# A nanobody against ribosomal protein L23a

Target, ribosomal protein L23a: MKKIEDNNTLVFIVDVKANKHQIKQTVKKLYDIDVAKVNTLIRPDGEKKAYVQLAPDYDALDVANKIGII

Starting nanobody, numbered sequentially along the chain: DVQLVESGGGLVQAGGSLRVSCAASGRTSDIQIMGWFRQAPGKEREFVAAIILIVLQTYYADSVKGRFTISRDSAKNTVYLQMNSLKPEDTAVYYCAASESLSTEFRENSPGDYYWGQGTQVTVSS

This is the structural model for those sequences.
Amino acid sequence: MKKIEDNNTLVFIVDVKANKHQIKQTVKKLYDIDVAKVNTLIRPDGEKKAYVQLAPDYDALDVANKIGII
Amino acid sequence: DVQLVESGGGLVQAGGSLRVSCAASGRTSDIQIMGWFRQAPGKEREFVAAIILIVLQTYYADSVKGRFTISRDSAKNTVYLQMNSLKPEDTAVYYCAASESLSTEFRENSPGDYYWGQGTQVTVSS
Repeated sequence: MKKIEDNNTLVFIVDVKANKHQIKQTVKKLYDIDVAKVNTLIRPDGEKKAYVQLAPDYDALDVANKIGII
Repeated sequence: DVQLVESGGGLVQAGGSLRVSCAASGRTSDIQIMGWFRQAPGKEREFVAAIILIVLQTYYADSVKGRFTISRDSAKNTVYLQMNSLKPEDTAVYYCAASESLSTEFRENSPGDYYWGQGTQVTVSS
């Protein structure tokens, strides 16, 4: 679980120093997909998570399977 | 521009564990990927593991999956390779590599596509 959330969204553990723009550009280039929106939060344990909402023409489950993160 | 310094190599018995480290310095802000290659005597340098620094996605050679783990300490600009269940076949010089290019084909890139460290010897005795 944990790799896909509601609303066509992939979840990544990211570098705490990474900003939303860097995350968006990295994900777009690395996986050849369009990203609609990125939100981040830092968990109490210091881990930073990025919630990467895909553009409507991409399906999060299909992308996750294709790139091997599930 | 970028200097990579490996450490942590040594002699270990088969079945043992070892952790090697790679500290990056210099102009590191443009580095997108870091990873490890290894070269045994008389063989070509082969891919071991890599990590995409922003999204922390990891990749492994089939020969090391389940035994080796790559990780990153962002505060220290350091990447680690934890090697468990070591076999004599793992004996090699382990090279840290870094790339400014973001490509899922990094396993097939030529040595000239990377910054390289000097290497650290890992020897696994039977």

All structures and binding outcomes here were computed, not measured.

## The CDR3 and CDR2 contacts

Owing to Leu102Pro and Phe106Arg in the binder's CDR3, the complex was predicted to weaken greatly. Leu102 had rested against target Thr26, Lys29 and Leu30, while Phe106 had made no lasting contact. The mutant could not be placed reliably, leaving the cause unclear.

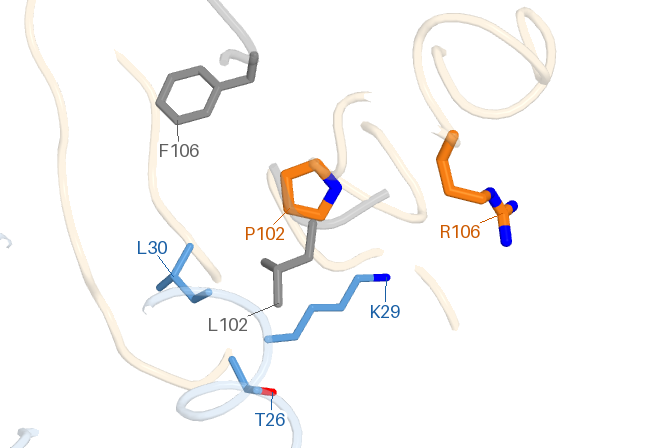
Leu102Pro and Phe106Arg, laid onto the earlier pose near Thr26, Lys29 and Leu30, with old side chains gray, new ones orange and target residues blue. Only one of the repeated predictions is pictured each time, with dashes for its possible hydrogen bonds; the text counts only contacts that most of the models share.

With Leu53Tyr and Ile54Met in CDR2, the binder was predicted to hold the target less firmly. Leu53 had only grazed target Asp15, but Ile54 had formed a backbone hydrogen bond with it and nestled against Ala18, Ile23 and Thr26. No dependable pose emerged, though flexible methionine may have suited that surface less well.

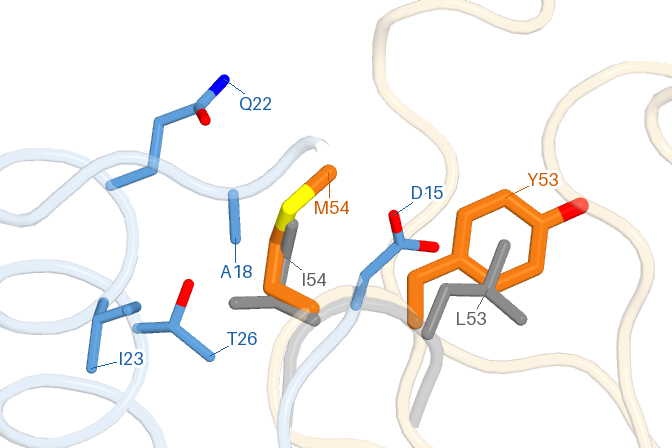
Ile54Met and Leu53Tyr near target Asp15, Ala18, Ile23 and Thr26.

For Leu53Phe with Leu56Met, the computed verdict was worse binding. Leu56 had made hydrophobic contact with target Ile13 and Val14. The mutant's position was too uncertain to show whether that contact survived.

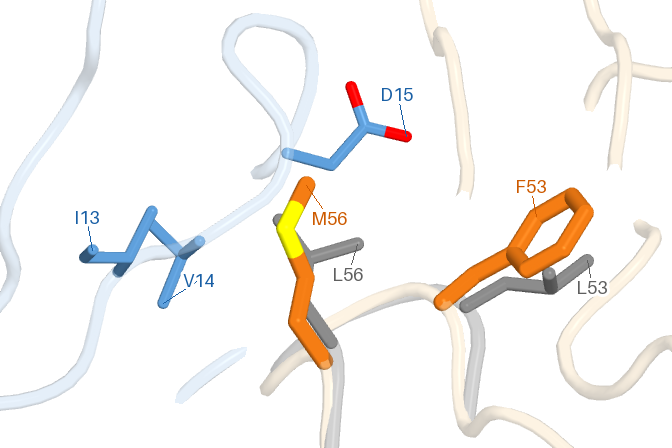
Leu56Met and Leu53Phe near target Ile13, Val14 and Asp15.

Leu53Tyr, Ile54Phe, Leu56Phe and Tyr59Asn sharply weakened predicted affinity. Tyr59 had only brushed target Leu30 and Tyr31. The mutant had no trustworthy pose, but rings at 53, 54 and 56 plausibly crowded a loop that had fitted with aliphatic side chains.

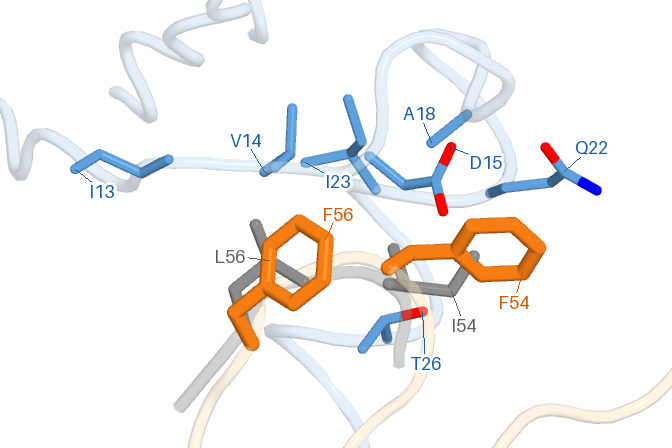
Ile54Phe and Leu56Phe near target Ile13, Val14, Ala18 and Ile23.

Relative to the best design so far, still the starting one, Gln57Glu with Thr104Trp was expected to bind worse. Gln57 had hydrogen-bonded to target Tyr31, whereas Thr104 had no steady partner. Without a credible pose, the effects of the new charge and the added bulk remained unknown.

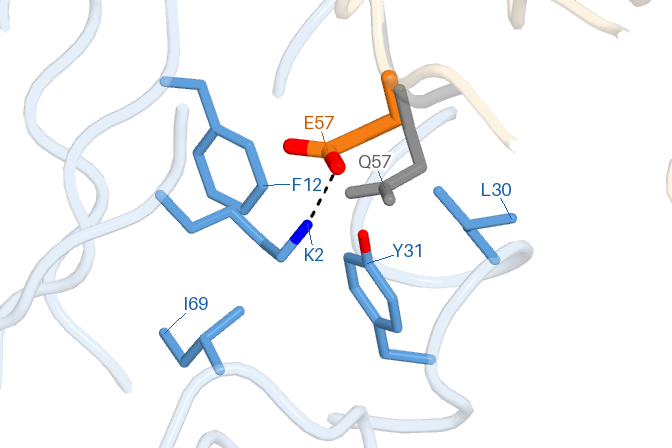
Gln57Glu near target Phe12, Leu30 and Tyr31.

The predicted result of Ile54Glu and Tyr59Phe was much poorer binding. The pose was again unresolved. Burying a carboxylate against target Ala18 and Ile23, close to acidic Asp15, would probably be costly.

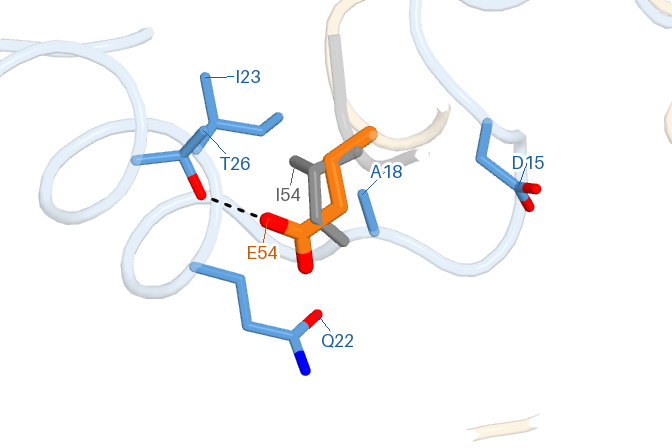
Ile54Glu near target Asp15, Ala18 and Ile23.

## The target's strand and helix

Owing to Gln32Glu, Leu56Ile, Ser101Asp and Phe106Arg, the modelled complex strengthened. In CDR1, Gln32 had only skimmed target Thr26, while Glu32 formed a salt bridge with Lys29 on the helix. Ile56 kept the contacts with target Ile13 and Val14 and added a backbone hydrogen bond to Ile13, perhaps because β-branched residues favor extended backbones. Binder Val55 also reached target Phe12. Asp101 and Arg106 had no steady partners. All four substitutions were carried forward.

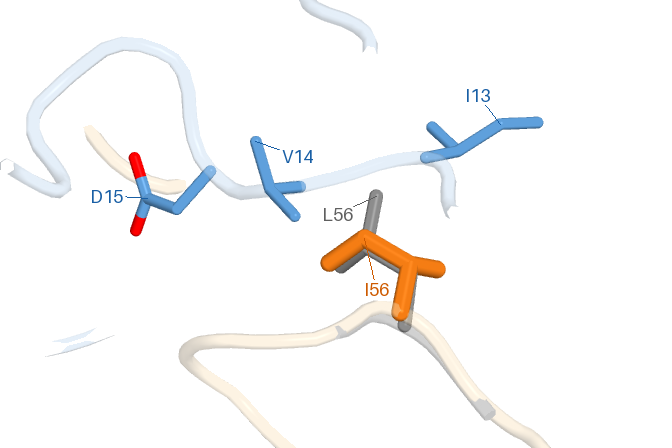
Leu56Ile near target Ile13, Val14 and Asp15.

With Ile52Tyr and Leu53Tyr, the binder was expected to grip less firmly. The rings found no new partners: Tyr52 still lay against target Leu30, and Tyr53 hardly reached Asp15. The binder lost the Glu32 salt bridge and the hydrogen bond from framework Ser74 to target Asp15, suggesting that the bulk disturbed its seating.

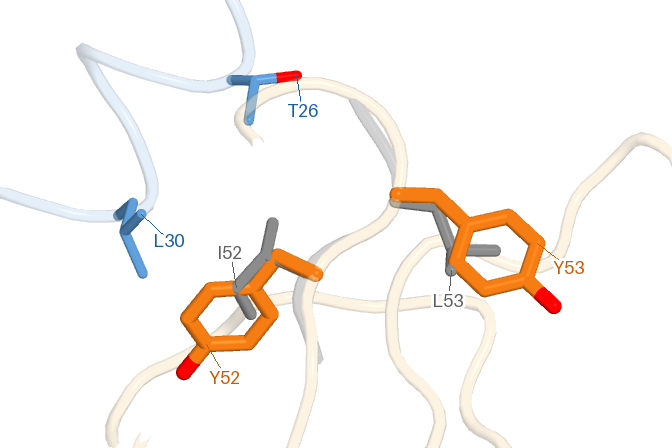
Ile52Tyr and Leu53Tyr near target Thr26 and Leu30.

For Glu32Ile, Ile52Tyr, Ile54Val and Ile56Tyr, the prediction was far worse binding. Ile32 touched target Gln22 but could not pair with Lys29, and Tyr56 lost hold of Ile13 and Val14. The pose shifted, and binder Val55 left target Phe12 and Thr26. Broader contacts at 52 and 54, and new CDR1 hydrogen bonds to target Asn19 and Gln22, apparently did not compensate.

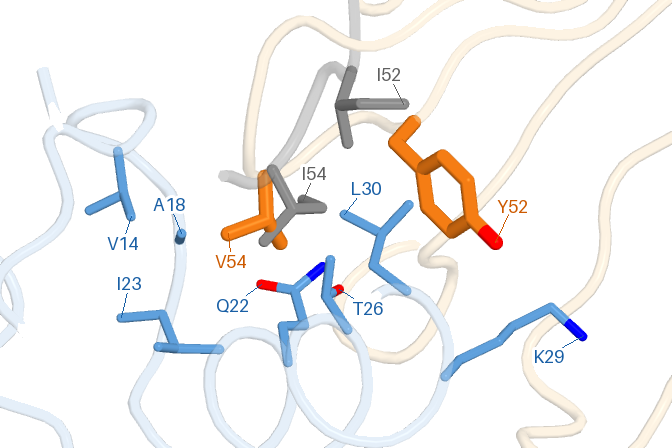
Ile54Val and Ile52Tyr near target Val14, Ala18, Thr26 and Leu30.

## Around target Lys29 and Leu30

Leu102Pro, Ser103Lys, Glu105Pro and Asp113Tyr improved predicted affinity and were retained. Pro102 lay against target Lys29 and Leu30, where leucine had by then touched only Leu30. Unlike the idle serine, Lys103 leaned on both residues and formed a salt bridge with target Asp32. Binder Glu32 gained a hydrogen bond to target Thr26, while Pro105 and Tyr113 made no lasting contact. The design now included both substitutions of the first mutant, so their effect seemed to depend on context.

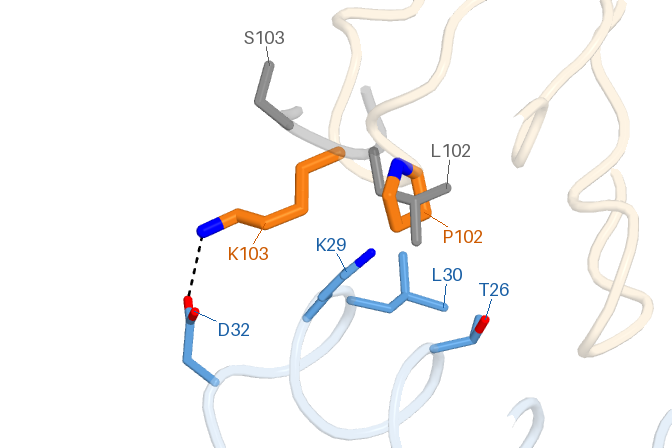
Leu102Pro and Ser103Lys near target Thr26, Lys29, Leu30 and Asp32.

Relative to this new best design, Ile52Leu, Ile54Met, Gln57Ile and Pro102Ser were predicted to bind worse. Leu52 kept target Leu30, but Met54 lost Ile23 and Thr26, and Ser102 scarcely met the helix. Ile57 gained target Phe12 and Tyr31, and binder Asp101 paired with Lys29, yet the looser fit against the helix probably mattered more.

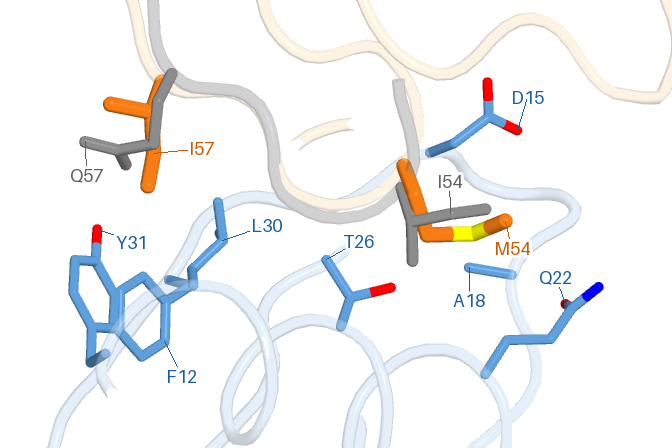
Ile54Met and Gln57Ile near target Phe12, Ala18, Thr26 and Tyr31.

The computed result of Ile31Leu and Ile52Asn was poorer binding. Position 31 had no steady partner before or after. Polar Asn52 only brushed target Leu30, which isoleucine had covered, and binder Lys103 lost its contact with Lys29. Reduced hydrophobic contact may have contributed.

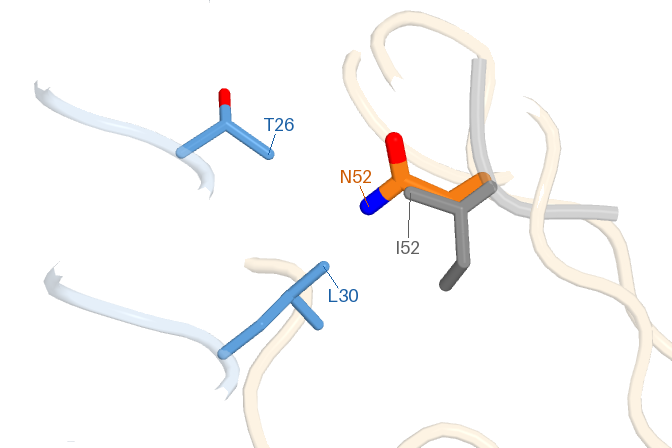
Ile52Asn near target Thr26 and Leu30.

Owing to Ile33Ala and Glu100Tyr, the complex was predicted to strengthen, and both were kept. Ala33, like isoleucine, made no lasting contact, and Tyr100 merely grazed target Lys29, so direct contacts did not explain the gain. CDR3 may have settled differently: Pro102 reached target Thr26 and Arg106 hydrogen-bonded to the Leu30 backbone, although Lys103 lost contact with Lys29.

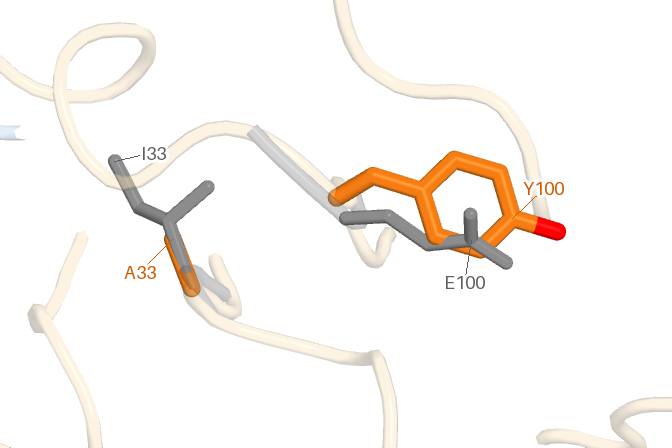
Glu100Tyr and Ile33Ala, with no target residue close enough to be drawn.

## The CDR2 core and its flanking loops

With Ile52Ala, Ile56Tyr, Tyr100Phe and Lys103Pro, the modelled binder held the target far less firmly. Ala52 still touched target Leu30, and Tyr56 kept the backbone bond to Ile13 but lost Val14. Phe100 had no steady partner, and Pro103 gave up the salt bridge to target Asp32. Binder Glu32 also lost its bridge to Lys29, and Ile54 left target Ala18 and Ile23, so the damage appeared widespread.

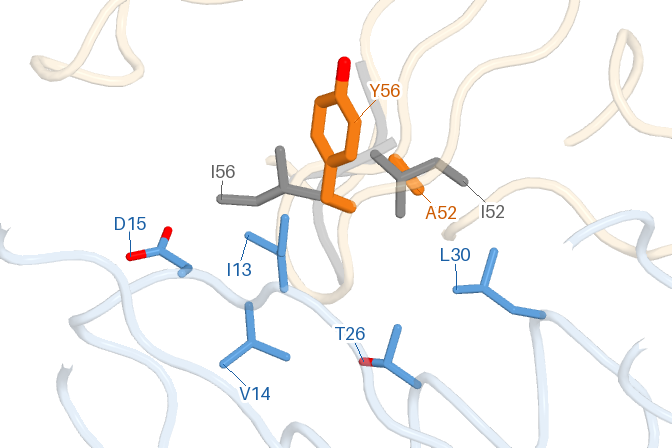
Ile56Tyr and Ile52Ala near target Ile13, Val14 and Leu30.

For Leu53Phe, Ile56Met, Pro102Phe and Arg106Pro, the computed verdict was much worse binding. Phe53 remained peripheral, while Met56 traded target Ile13 and Val14, backbone bond included, for Asp15. Pro106 lost arginine's contacts with target Leu30 and Tyr31. Phe102 and Asp101 made new bonds to target Lys29, but these seemingly could not offset the losses at both ends of the site.

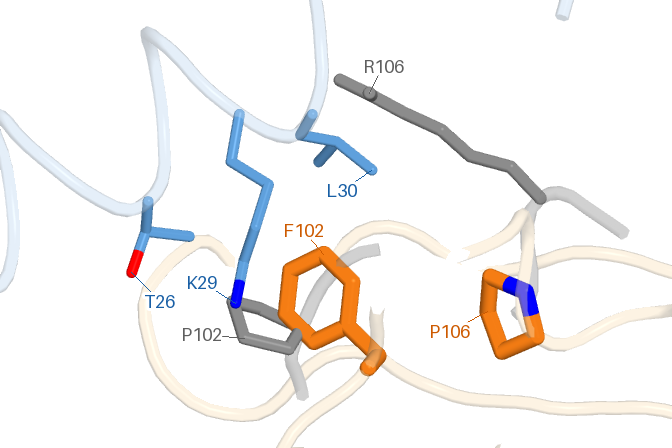
Pro102Phe and Arg106Pro near target Thr26, Lys29 and Leu30, with the old binder laid onto the new pose.

Asp30Ser, Ile52Asn, Gln57Ile and Lys103Ser left predicted affinity about as it was and were not adopted. Positions 30 and 57 contributed little contact either way. Asn52 and Ser103 only skimmed target Leu30, and the salt bridge to target Asp32 vanished. The contacts did not explain this tolerance, but it showed that neither Ile52 nor Lys103 was indispensable.

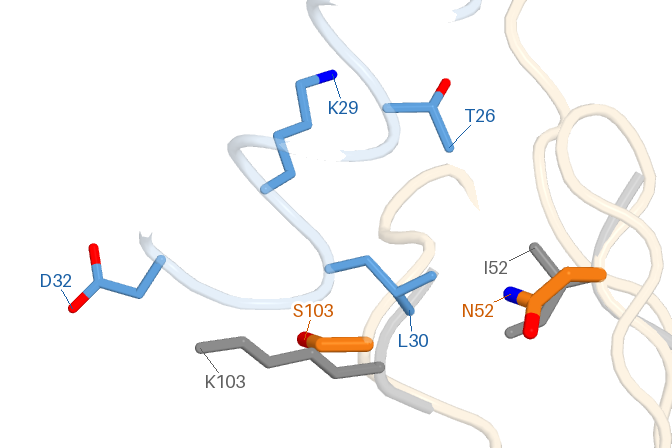
Lys103Ser and Ile52Asn near target Lys29, Leu30 and Asp32.

Relative to the best design so far, Glu32Asp, Ile52Leu, Ile54Val and Arg106Lys were expected to bind about the same, and were set aside. The binder's Asp32 kept the salt bridge to target Lys29, Leu52 kept Leu30, and Val54 kept the Asp15 backbone bond and most helix contacts. Preserving charge and hydrophobic character apparently sufficed, although the hydrogen bonds from positions 32 and 106 were lost.

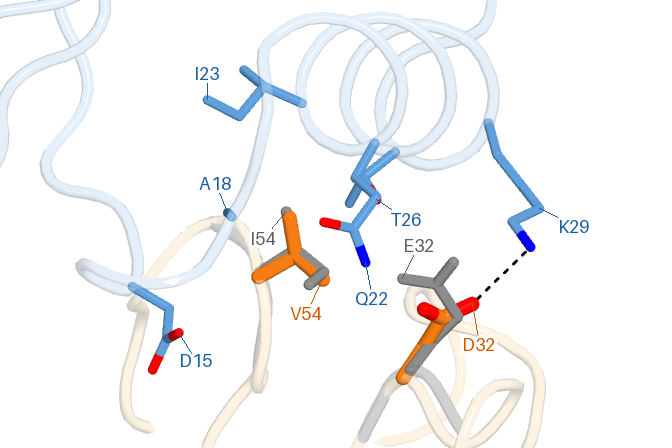
Ile54Val and Glu32Asp near target Asp15, Ile23, Thr26 and Lys29.

The predicted result of Ala33Ile, Ile52Asn, Lys103Ser and Asn109Ser was much poorer binding. Asn52 and Ser103 again touched the target only lightly, and positions 33 and 109 had no steady partners. The Pro102 contact with target Thr26 and the Arg106 bond to Leu30, both gained when Ala33 arrived, disappeared. Since Asn52 and Ser103 had been tolerated together, the bulkier Ile33 was a plausible cause, though it was never tested alone.

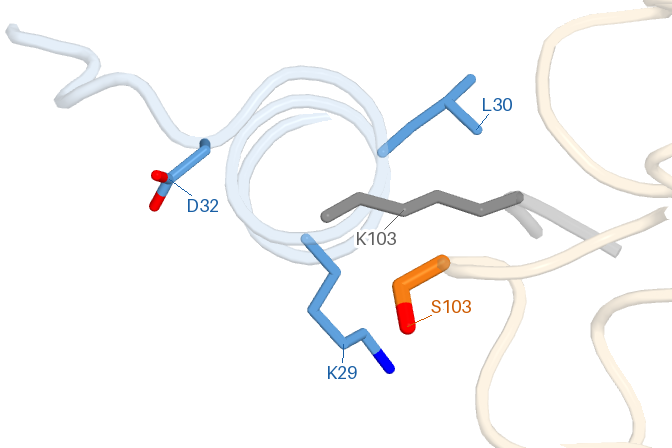
Lys103Ser near target Lys29, Leu30 and Asp32.

## The interface as a whole

The best design overall was the mutant that introduced Ile33Ala and Glu100Tyr. It was predicted to bind far better than the starting nanobody, with moderate confidence in its interface.

Final sequence: DVQLVESGGGLVQAGGSLRVSCAASGRTSDIEAMGWFRQAPGKEREFVAAIILIVIQTYYADSVKGRFTISRDSAKNTVYLQMNSLKPEDTAVYYCAASYDPKTPRRENSPGYYYWGQGTQVTVSS

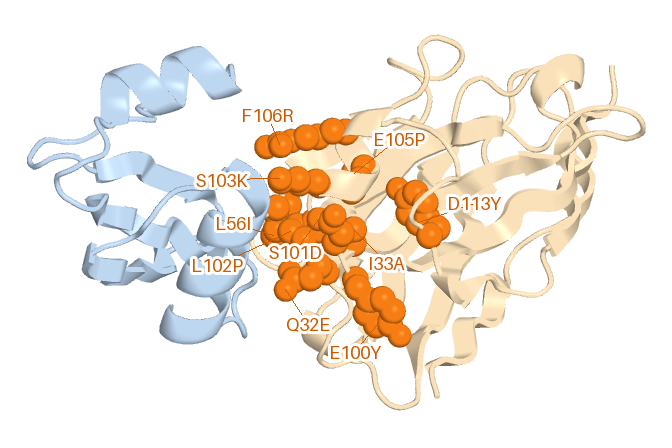
The final complex, with the target pale blue, the binder pale orange and side chains that differ from the start as orange spheres.

The predictions favored an aliphatic CDR2 core. Binder Ile54 and Ile56 bonded to the backbone at target Asp15 and Ile13, with their β-branched side chains against neighboring nonpolar surfaces. Val55 covered target Phe12 and Thr26, and position 52, with more latitude, covered Leu30.

Around this core, the favored designs had an acidic residue at 32 for target Lys29, and framework Arg72 and Ser74 for target Asp15. In CDR3 they had compact Pro102 against the helix and Arg106 by target Leu30 and Tyr31. Lys103 paired with target Asp32 but was sometimes dispensable, and a small residue at 33 may have helped indirectly.

The predictions disfavored mutants with aromatic rings at 52, 53, 54 or 56, methionine at 54 or 56, glutamate at 54, or proline at 103 or 106. Because substitutions always came in groups, these are trends rather than isolated effects.